# Nanobody mutations against ribonuclease VapC

The target was ribonuclease VapC from Actinomycetes.

Target sequence: MFYCDTSALMKLVLEEAESTELKDFLRVEHVLASSEIVRTELVRGALRREPGAHRQVEEALRRVRLLTVNEARLTLAGTVPPIGLRSLDAIHLASALRLRDVLTAFVAYDLRLLDAASALGLPIASPGA

Starting nanobody, numbered sequentially along the chain: QVQLQESGGGLVQAGGSLRLSCAASGSFLGIISMGWYRQAPGKQRELVAAIKVLGNTEYANSVKGRFTISRDNAANTVYLQMNSLKPEDTAVYYCNVQARGPGNRLKLYWGQGTQVTVSS

The predicted pose of the binder on its target:
Amino acid sequence: MFYCDTSALMKLVLEEAESTELKDFLRVEHVLASSEIVRTELVRGALRREPGAHRQVEEALRRVRLLTVNEARLTLAGTVPPIGLRSLDAIHLASALRLRDVLTAFVAYDLRLLDAASALGLPIASPGA
Amino acid sequence: QVQLQESGGGLVQAGGSLRLSCAASGSFLGIISMGWYRQAPGKQRELVAAIKVLGNTEYANSVKGRFTISRDNAANTVYLQMNSLKPEDTAVYYCNVQARGPGNRLKLYWGQGTQVTVSS
Repeated sequence: MFYCDTSALMKLVLEEAESTELKDFLRVEHVLASSEIVRTELVRGALRREPGAHRQVEEALRRVRLLTVNEARLTLAGTVPPIGLRSLDAIHLASALRLRDVLTAFVAYDLRLLDAASALGLPIASPGA
Repeated sequence: QVQLQESGGGLVQAGGSLRLSCAASGSFLGIISMGWYRQAPGKQRELVAAIKVLGNTEYANSVKGRFTISRDNAANTVYLQMNSLKPEDTAVYYCNVQARGPGNRLKLYWGQGTQVTVSS
């Protein structure tokens, strides 16, 4: 199972330099995983760049299992190292840690987030970067 | 660093068969999946077949029933048996490999490609 953060999912919604390589990398998986926070982050990010992108967001999320943002997840996110991670990145990391036993890779593009994931023993990827 | 060596391409008449091979060598901690993509002139690269380390396979609809992907884990080699070839199968075929490298980082590696030409 691949866990994709918002920056990775955005490359499936809007065409970016990494999009082709990312799609090829993800193709062998039927279902992707992410956090429920992408329902807000992805829509807001996509509409900021392209009016009317709402349909592309819905299409991209069709194959994505969204993990609930509950108290246990938020509590873990509050303490995941390093403490300097942005709160939304920490929520992604805490969500991916929930899936560690089945995780093929944590897919992201921010170097600080990737370093944090790697330090916690998660396999990482940034296709096309 | 992973290196991919492809072989088995060539010219064949429609209805014929070819077997592609791709051997992975180099520095890696483990292979997650291996596969074949193809690109015809003026078209985008498309998945043909993939096989995961656990044996799960995926095929493009256009090749189901005609192509078979298999692998030899001991040799880190993937095969594509292509039967009942059609002129529309003409393309450059690329091996690809998802492999775990240093830092627990997965990467997708590509071969140089091998030409398959199916004459009518």

All structures and binding effects here are computed predictions, not experimental measurements.

Step 1. Three binder mutations were combined: lysine 52 to tryptophan, glutamine 98 to valine and asparagine 104 to tryptophan. Lys52, in CDR2, had contacted target Val28 and formed a salt bridge with Glu29. In CDR3, Gln98 had packed against target Phe25 and hydrogen-bonded to its backbone, while Asn104 lay against Pro123 and paired backbones with Ile124. The variant ranked far lower than the parent sequence, and no reliable pose emerged. Losing polar contacts may have mattered, but no single mutation could be blamed.

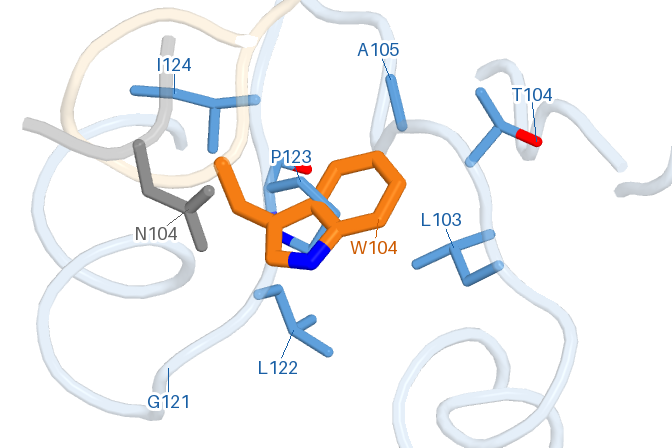
Asparagine 104 to tryptophan, overlaid on the parent pose near target Pro123 and Ile124, with the old side chain gray, the new one orange and target residues blue. In every panel, a dashed line is a polar contact in that particular model; the text counts only contacts that most of the models share.

Step 2. Binder asparagine 104, beside target Pro123 and Ile124, was changed to glutamate alone. The calculation strongly disfavored it and could not place the binder with confidence. Glutamate can make the same backbone bond, so the side chain presumably mattered, for reasons the contacts did not reveal.

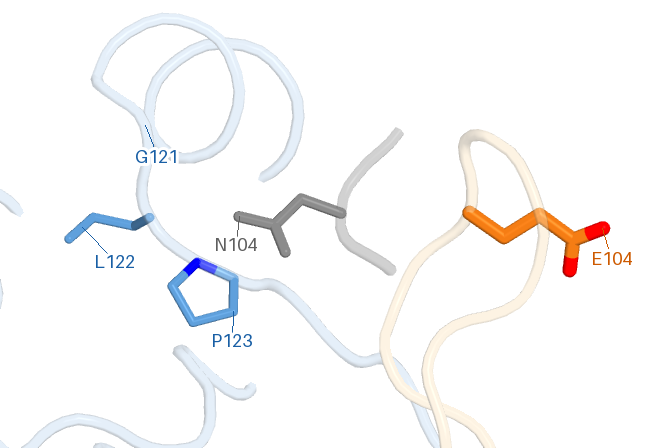
Asparagine 104 to glutamate, overlaid on the parent pose near target Gly121 to Pro123.

Step 3. CDR3 received glutamine 98 to alanine, asparagine 104 to tryptophan and leucine 106 to tyrosine. The first two had touched target Phe25 and Pro123 respectively; Leu106 had packed against Phe25 and Thr104 and, like Asn104, bonded to the Ile124 backbone. The set was predicted to be very harmful and left the pose uncertain. Alanine could not supply glutamine's side-chain hydrogen bond, and the two aromatics may have crowded the loop.

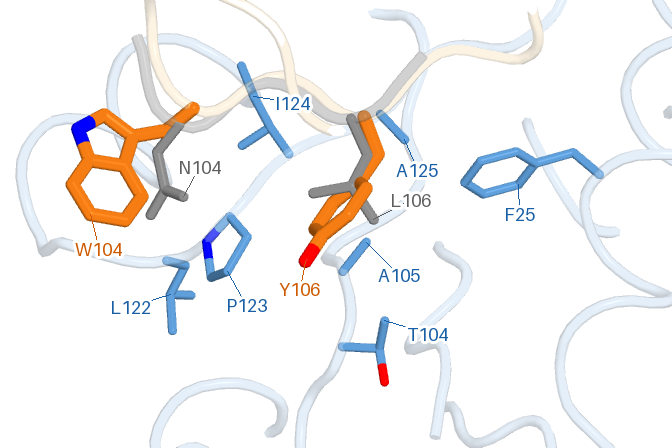
Leucine 106 to tyrosine and asparagine 104 to tryptophan, near target Phe25, Pro123 and Ile124.

Step 4. The mutations were serine 33 to alanine, arginine 105 to lysine and leucine 106 to aspartate. Ser33, in CDR1, had grazed target Val28. Binder Arg105 had rested on target Ile124 and hydrogen-bonded to Ser126, and Leu106 had lain against Phe25. This variant ranked much lower, without a dependable pose. Burying a charge against phenylalanine was a plausible cost, though it was not tested separately.

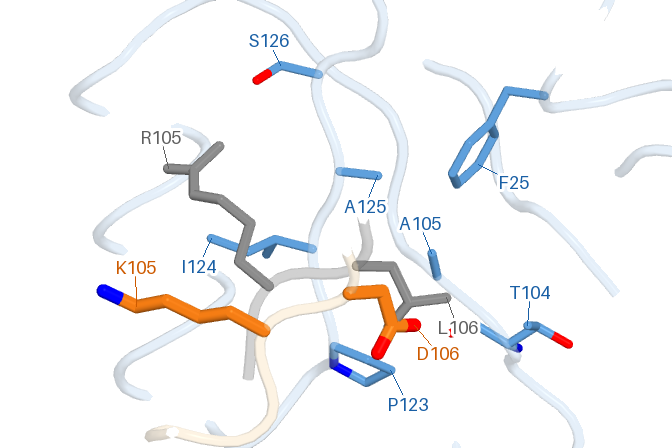
Leucine 106 to aspartate and arginine 105 to lysine, overlaid on the parent pose near target Phe25, Ile124 and Ser126.

Step 5. Serine 33 to glycine was combined with arginine 105 to leucine and leucine 108 to arginine. The old residues had touched target Val28, Ile124 and Ser126, and Asp24 and Phe25, respectively. The combination was heavily disfavored, and its placement was unresolved. Leucine could not replace the hydrogen bond to Ser126, and arginine may have suited the Phe25 surface poorly.

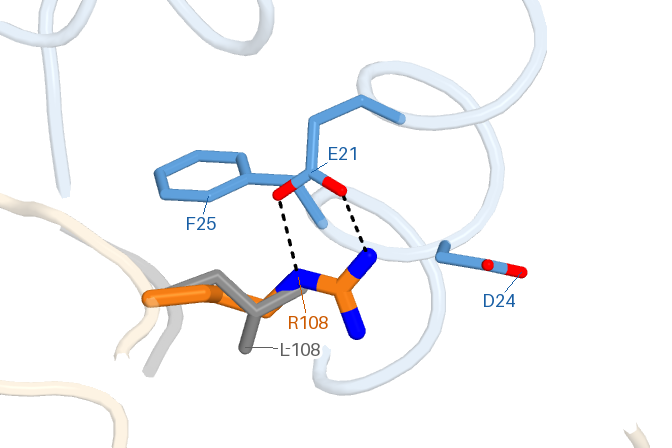
Leucine 108 to arginine, near target Glu21, Asp24 and Phe25.

Step 6. The binder took serine 33 to asparagine, lysine 52 to arginine and glutamate 58 to tyrosine. Ser33 and CDR2's Glu58 had only brushed target Val28 and Arg27 respectively, whereas Lys52 had paired with Glu29. The model predicted severe harm and found no convincing pose. The charge at 52 was preserved, so added bulk across the three sites may have been responsible.

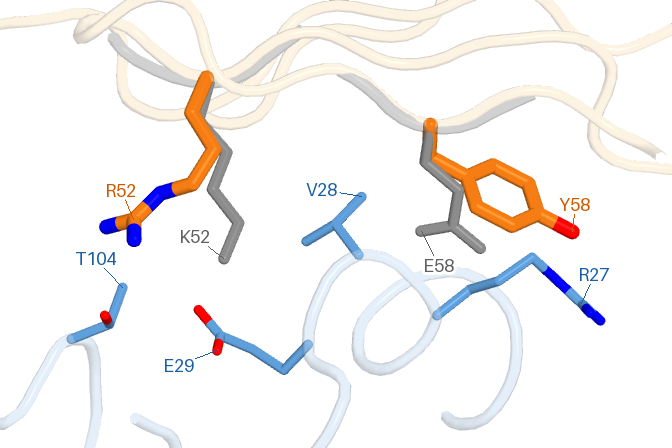
Lysine 52 to arginine and glutamate 58 to tyrosine, overlaid on the parent pose near target Arg27 to Glu29.

Step 7. Binder glutamate 58, in marginal contact with target Arg27, was changed to aspartate. This was predicted to be harmless but no real help, and the parent sequence was kept. Asp58 grazed target Arg27 and His30, apparently swapping one weak contact for another.

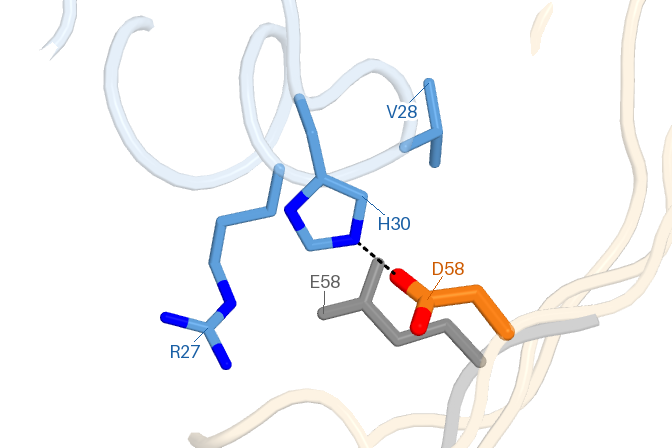
Glutamate 58 to aspartate, near target Arg27 and His30.

Step 8. Binder asparagine 104, which met target Pro123 and Ile124, was changed to arginine. The variant ranked far lower and had no trustworthy pose. Both charges had now fared badly here in this parent sequence, without an evident structural cause.

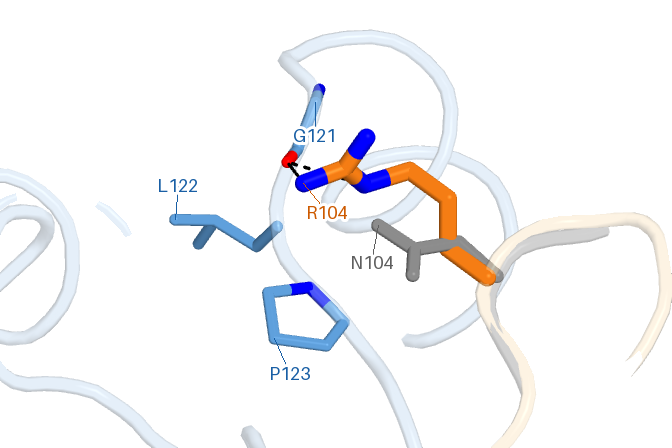
Asparagine 104 to arginine, near target Gly121 to Pro123.

Step 9. In CDR1, isoleucine 32, which hardly reached target Thr104, was changed to tyrosine. It ranked far higher and became the parent sequence. Tyr32 packed against target Thr104 and hydrogen-bonded to Glu29, suggesting that a longer, polar-tipped ring could bridge the two. Binder Glu58 gained a hydrogen bond to target His30, and Arg100 one to the Thr104 backbone. Binder Leu106 exchanged its contact with target Thr104 for one with Phe2.

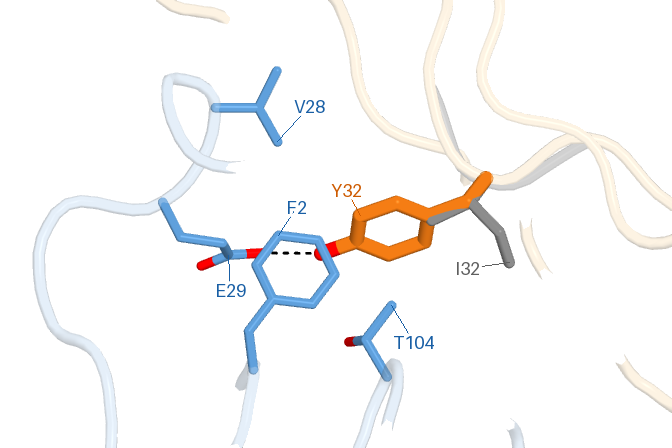
Isoleucine 32 to tyrosine, near target Glu29 and Thr104.

Step 10. The new parent sequence received lysine 52 to tryptophan, leucine 106 to asparagine and leucine 108 to phenylalanine. Lys52 had paired with target Glu29, Leu106 had packed against Phe2 and Phe25, and Leu108 against Asp24 and Phe25. The calculation strongly disfavored the set and settled on no clear pose. Removing the salt bridge and putting a polar group against aromatic rings were both likely costs.

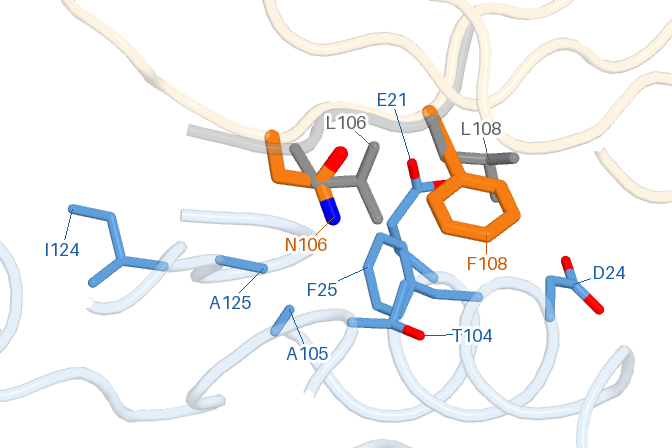
Leucine 106 to asparagine and leucine 108 to phenylalanine, overlaid on the parent pose near target Asp24 and Phe25.

Step 11. The mutations were tyrosine 32 to leucine, lysine 52 to tyrosine and leucine 106 to isoleucine. Tyr32 and Lys52 had both engaged target Glu29, and Leu106 had touched Phe2, Phe25 and Ile124. The result ranked much lower. Leu32 only skimmed target Thr104, Tyr52 leaned on Val28, and Ile106 lost Phe2 while keeping its other contacts. Hydrogen bonds from binder Tyr37, Glu58 and Arg100 also vanished. Leaving target Glu29 without either partner probably contributed.

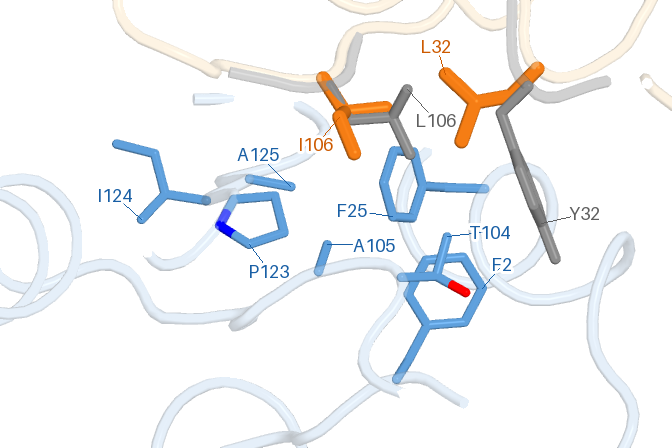
Leucine 106 to isoleucine and tyrosine 32 to leucine, near target Phe2, Phe25 and Thr104.

Step 12. Asparagine 104 to arginine was tried again, now with Tyr32 present; the asparagine still touched target Pro123 and Ile124. The mutation was predicted to be very harmful. This time a pose held, with Arg104 keeping the backbone bond to target Ile124 but packing against Gly121 instead of Pro123. That shift alone did not clearly explain so large a drop.

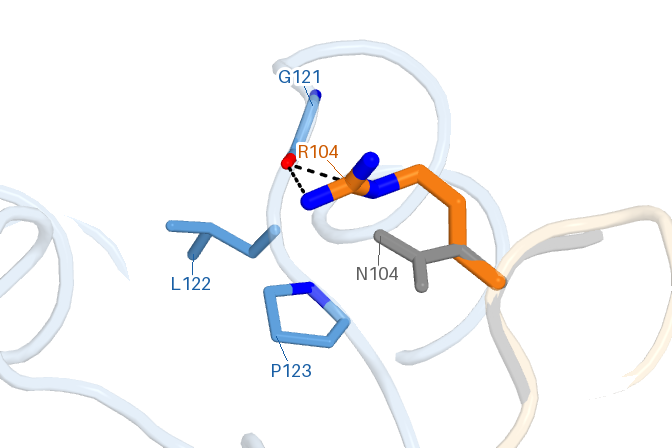
Asparagine 104 to arginine, near target Gly121 to Pro123.

Step 13. CDR3 took glycine 103 to leucine, arginine 105 to glutamine and leucine 106 to phenylalanine. Gly103 had grazed target Ser118 and Ile124, Arg105 had met Ile124 and Ser126, and Leu106 had packed against Phe2 and Phe25. The variant ranked far lower. Leu103 made no lasting contact, and Gln105 stayed on target Ile124 but lost Ser126. Phe106 gave up target Phe2 while adding Thr104, Ala105 and Pro123, and binder Arg100 lost its hydrogen bond. The broader packing seemingly could not offset these losses.

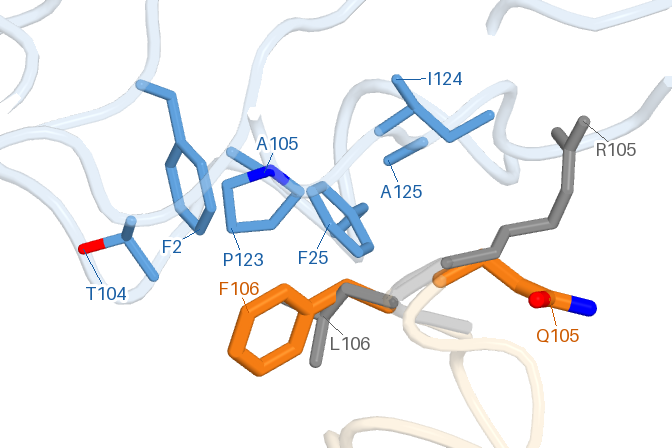
Leucine 106 to phenylalanine and arginine 105 to glutamine, near target Phe25, Pro123 and Ile124.

Step 14. Glutamate 58 to aspartate was combined with arginine 100 to tyrosine and asparagine 104 to arginine. Glu58 had hydrogen-bonded to target His30 and Arg100, in CDR3, to the Thr104 backbone, while Asn104 had touched Pro123 and Ile124. The calculation favored the trio, which became the parent sequence. Asp58 formed a salt bridge with target Arg27, and Tyr100 maintained the Thr104 bond. Binder Arg104 kept both of asparagine's contacts and added a hydrogen bond to the target Gly121 backbone, and Leu106 gained target Ala105. Since Arg104 alone had twice ranked far lower, its effect probably depended on the accompanying mutations, though none could be credited individually.

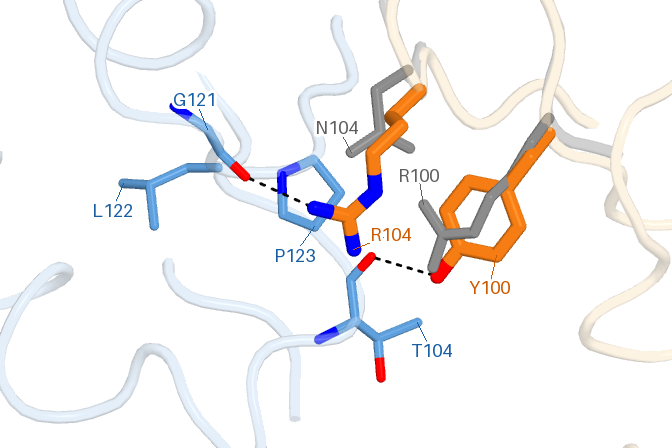
Asparagine 104 to arginine and arginine 100 to tyrosine, near target Thr104, Gly121 and Pro123.

Step 15. Binder tyrosine 100, hydrogen-bonded to the target Thr104 backbone, was changed to lysine. The model strongly disfavored this. Lys100 found no stable contact, and Leu106 lost target Ala105, although binder Arg104 gained packing against Gly121. Arginine and tyrosine had both made the Thr104 bond, so their longer, flat-ended side chains may have held a position that flexible lysine could not.

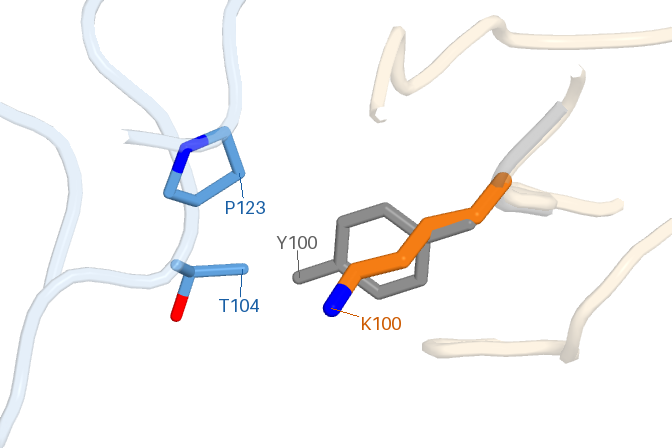
Tyrosine 100 to lysine, near target Thr104 and Pro123.

Step 16. Binder leucine 106, nestled against target Phe2, Phe25 and Ala105 and backbone-bonded to Ile124, was changed to asparagine. It ranked far lower, with no credible pose. Because the two residues are similar in size, the loss of hydrophobic packing was the likely cause.

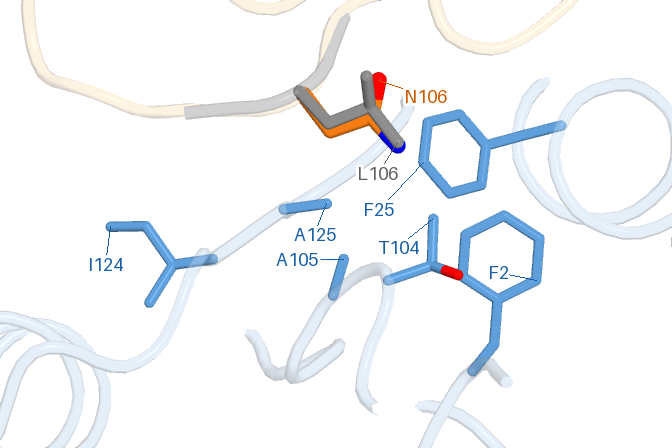
Leucine 106 to asparagine, overlaid on the parent pose near target Phe2, Phe25 and Ala105.

The best design came from step 14 and carried Tyr32, Asp58, Tyr100 and Arg104. It ranked far higher than the starting nanobody, with a confidently predicted interface.

Final sequence: QVQLQESGGGLVQAGGSLRLSCAASGSFLGIYSMGWYRQAPGKQRELVAAIKVLGNTDYANSVKGRFTISRDNAANTVYLQMNSLKPEDTAVYYCNVQAYGPGRRLKLYWGQGTQVTVSS

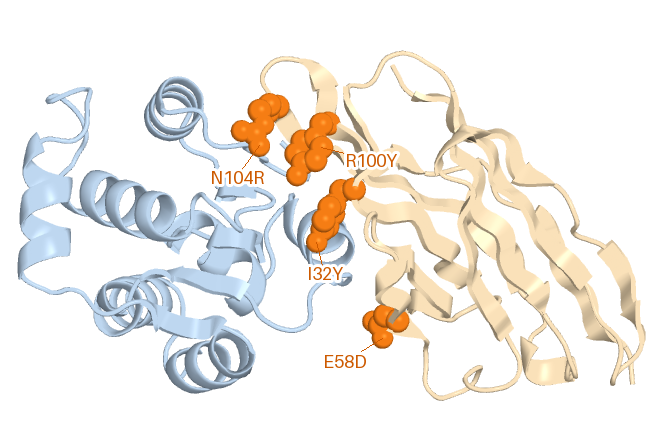
The final complex, with the target pale blue, the binder pale orange and side chains that differ from the start as orange spheres.

The predictions favored a binder that engaged both the target's Asp24 to Glu29 stretch and its Gly121 to Ser126 loop. Leu106 joined the two, covering target Phe25 and pairing backbones with Ile124. Binder Gln98 and Leu108 also packed against Phe25, and Arg105 reached Ser126, although these three were never mutated alone. Framework residues Tyr37 and Trp110 met target Asp24, and Leu47 met Arg27.

Around that core, the calculation favored tyrosine at 32 to bridge target Glu29 and Thr104, and retained lysine at 52 opposite Glu29 and an acidic residue at 58 near Arg27. Position 100 appeared to need a side chain able to hydrogen-bond to the target Thr104 backbone. Arginine at 104 was favored only together with Asp58 and Tyr100. The predictions argued against a polar residue at 106, lysine at 100, isolated charge changes at 104 and combinations that stripped target Glu29 of its partners.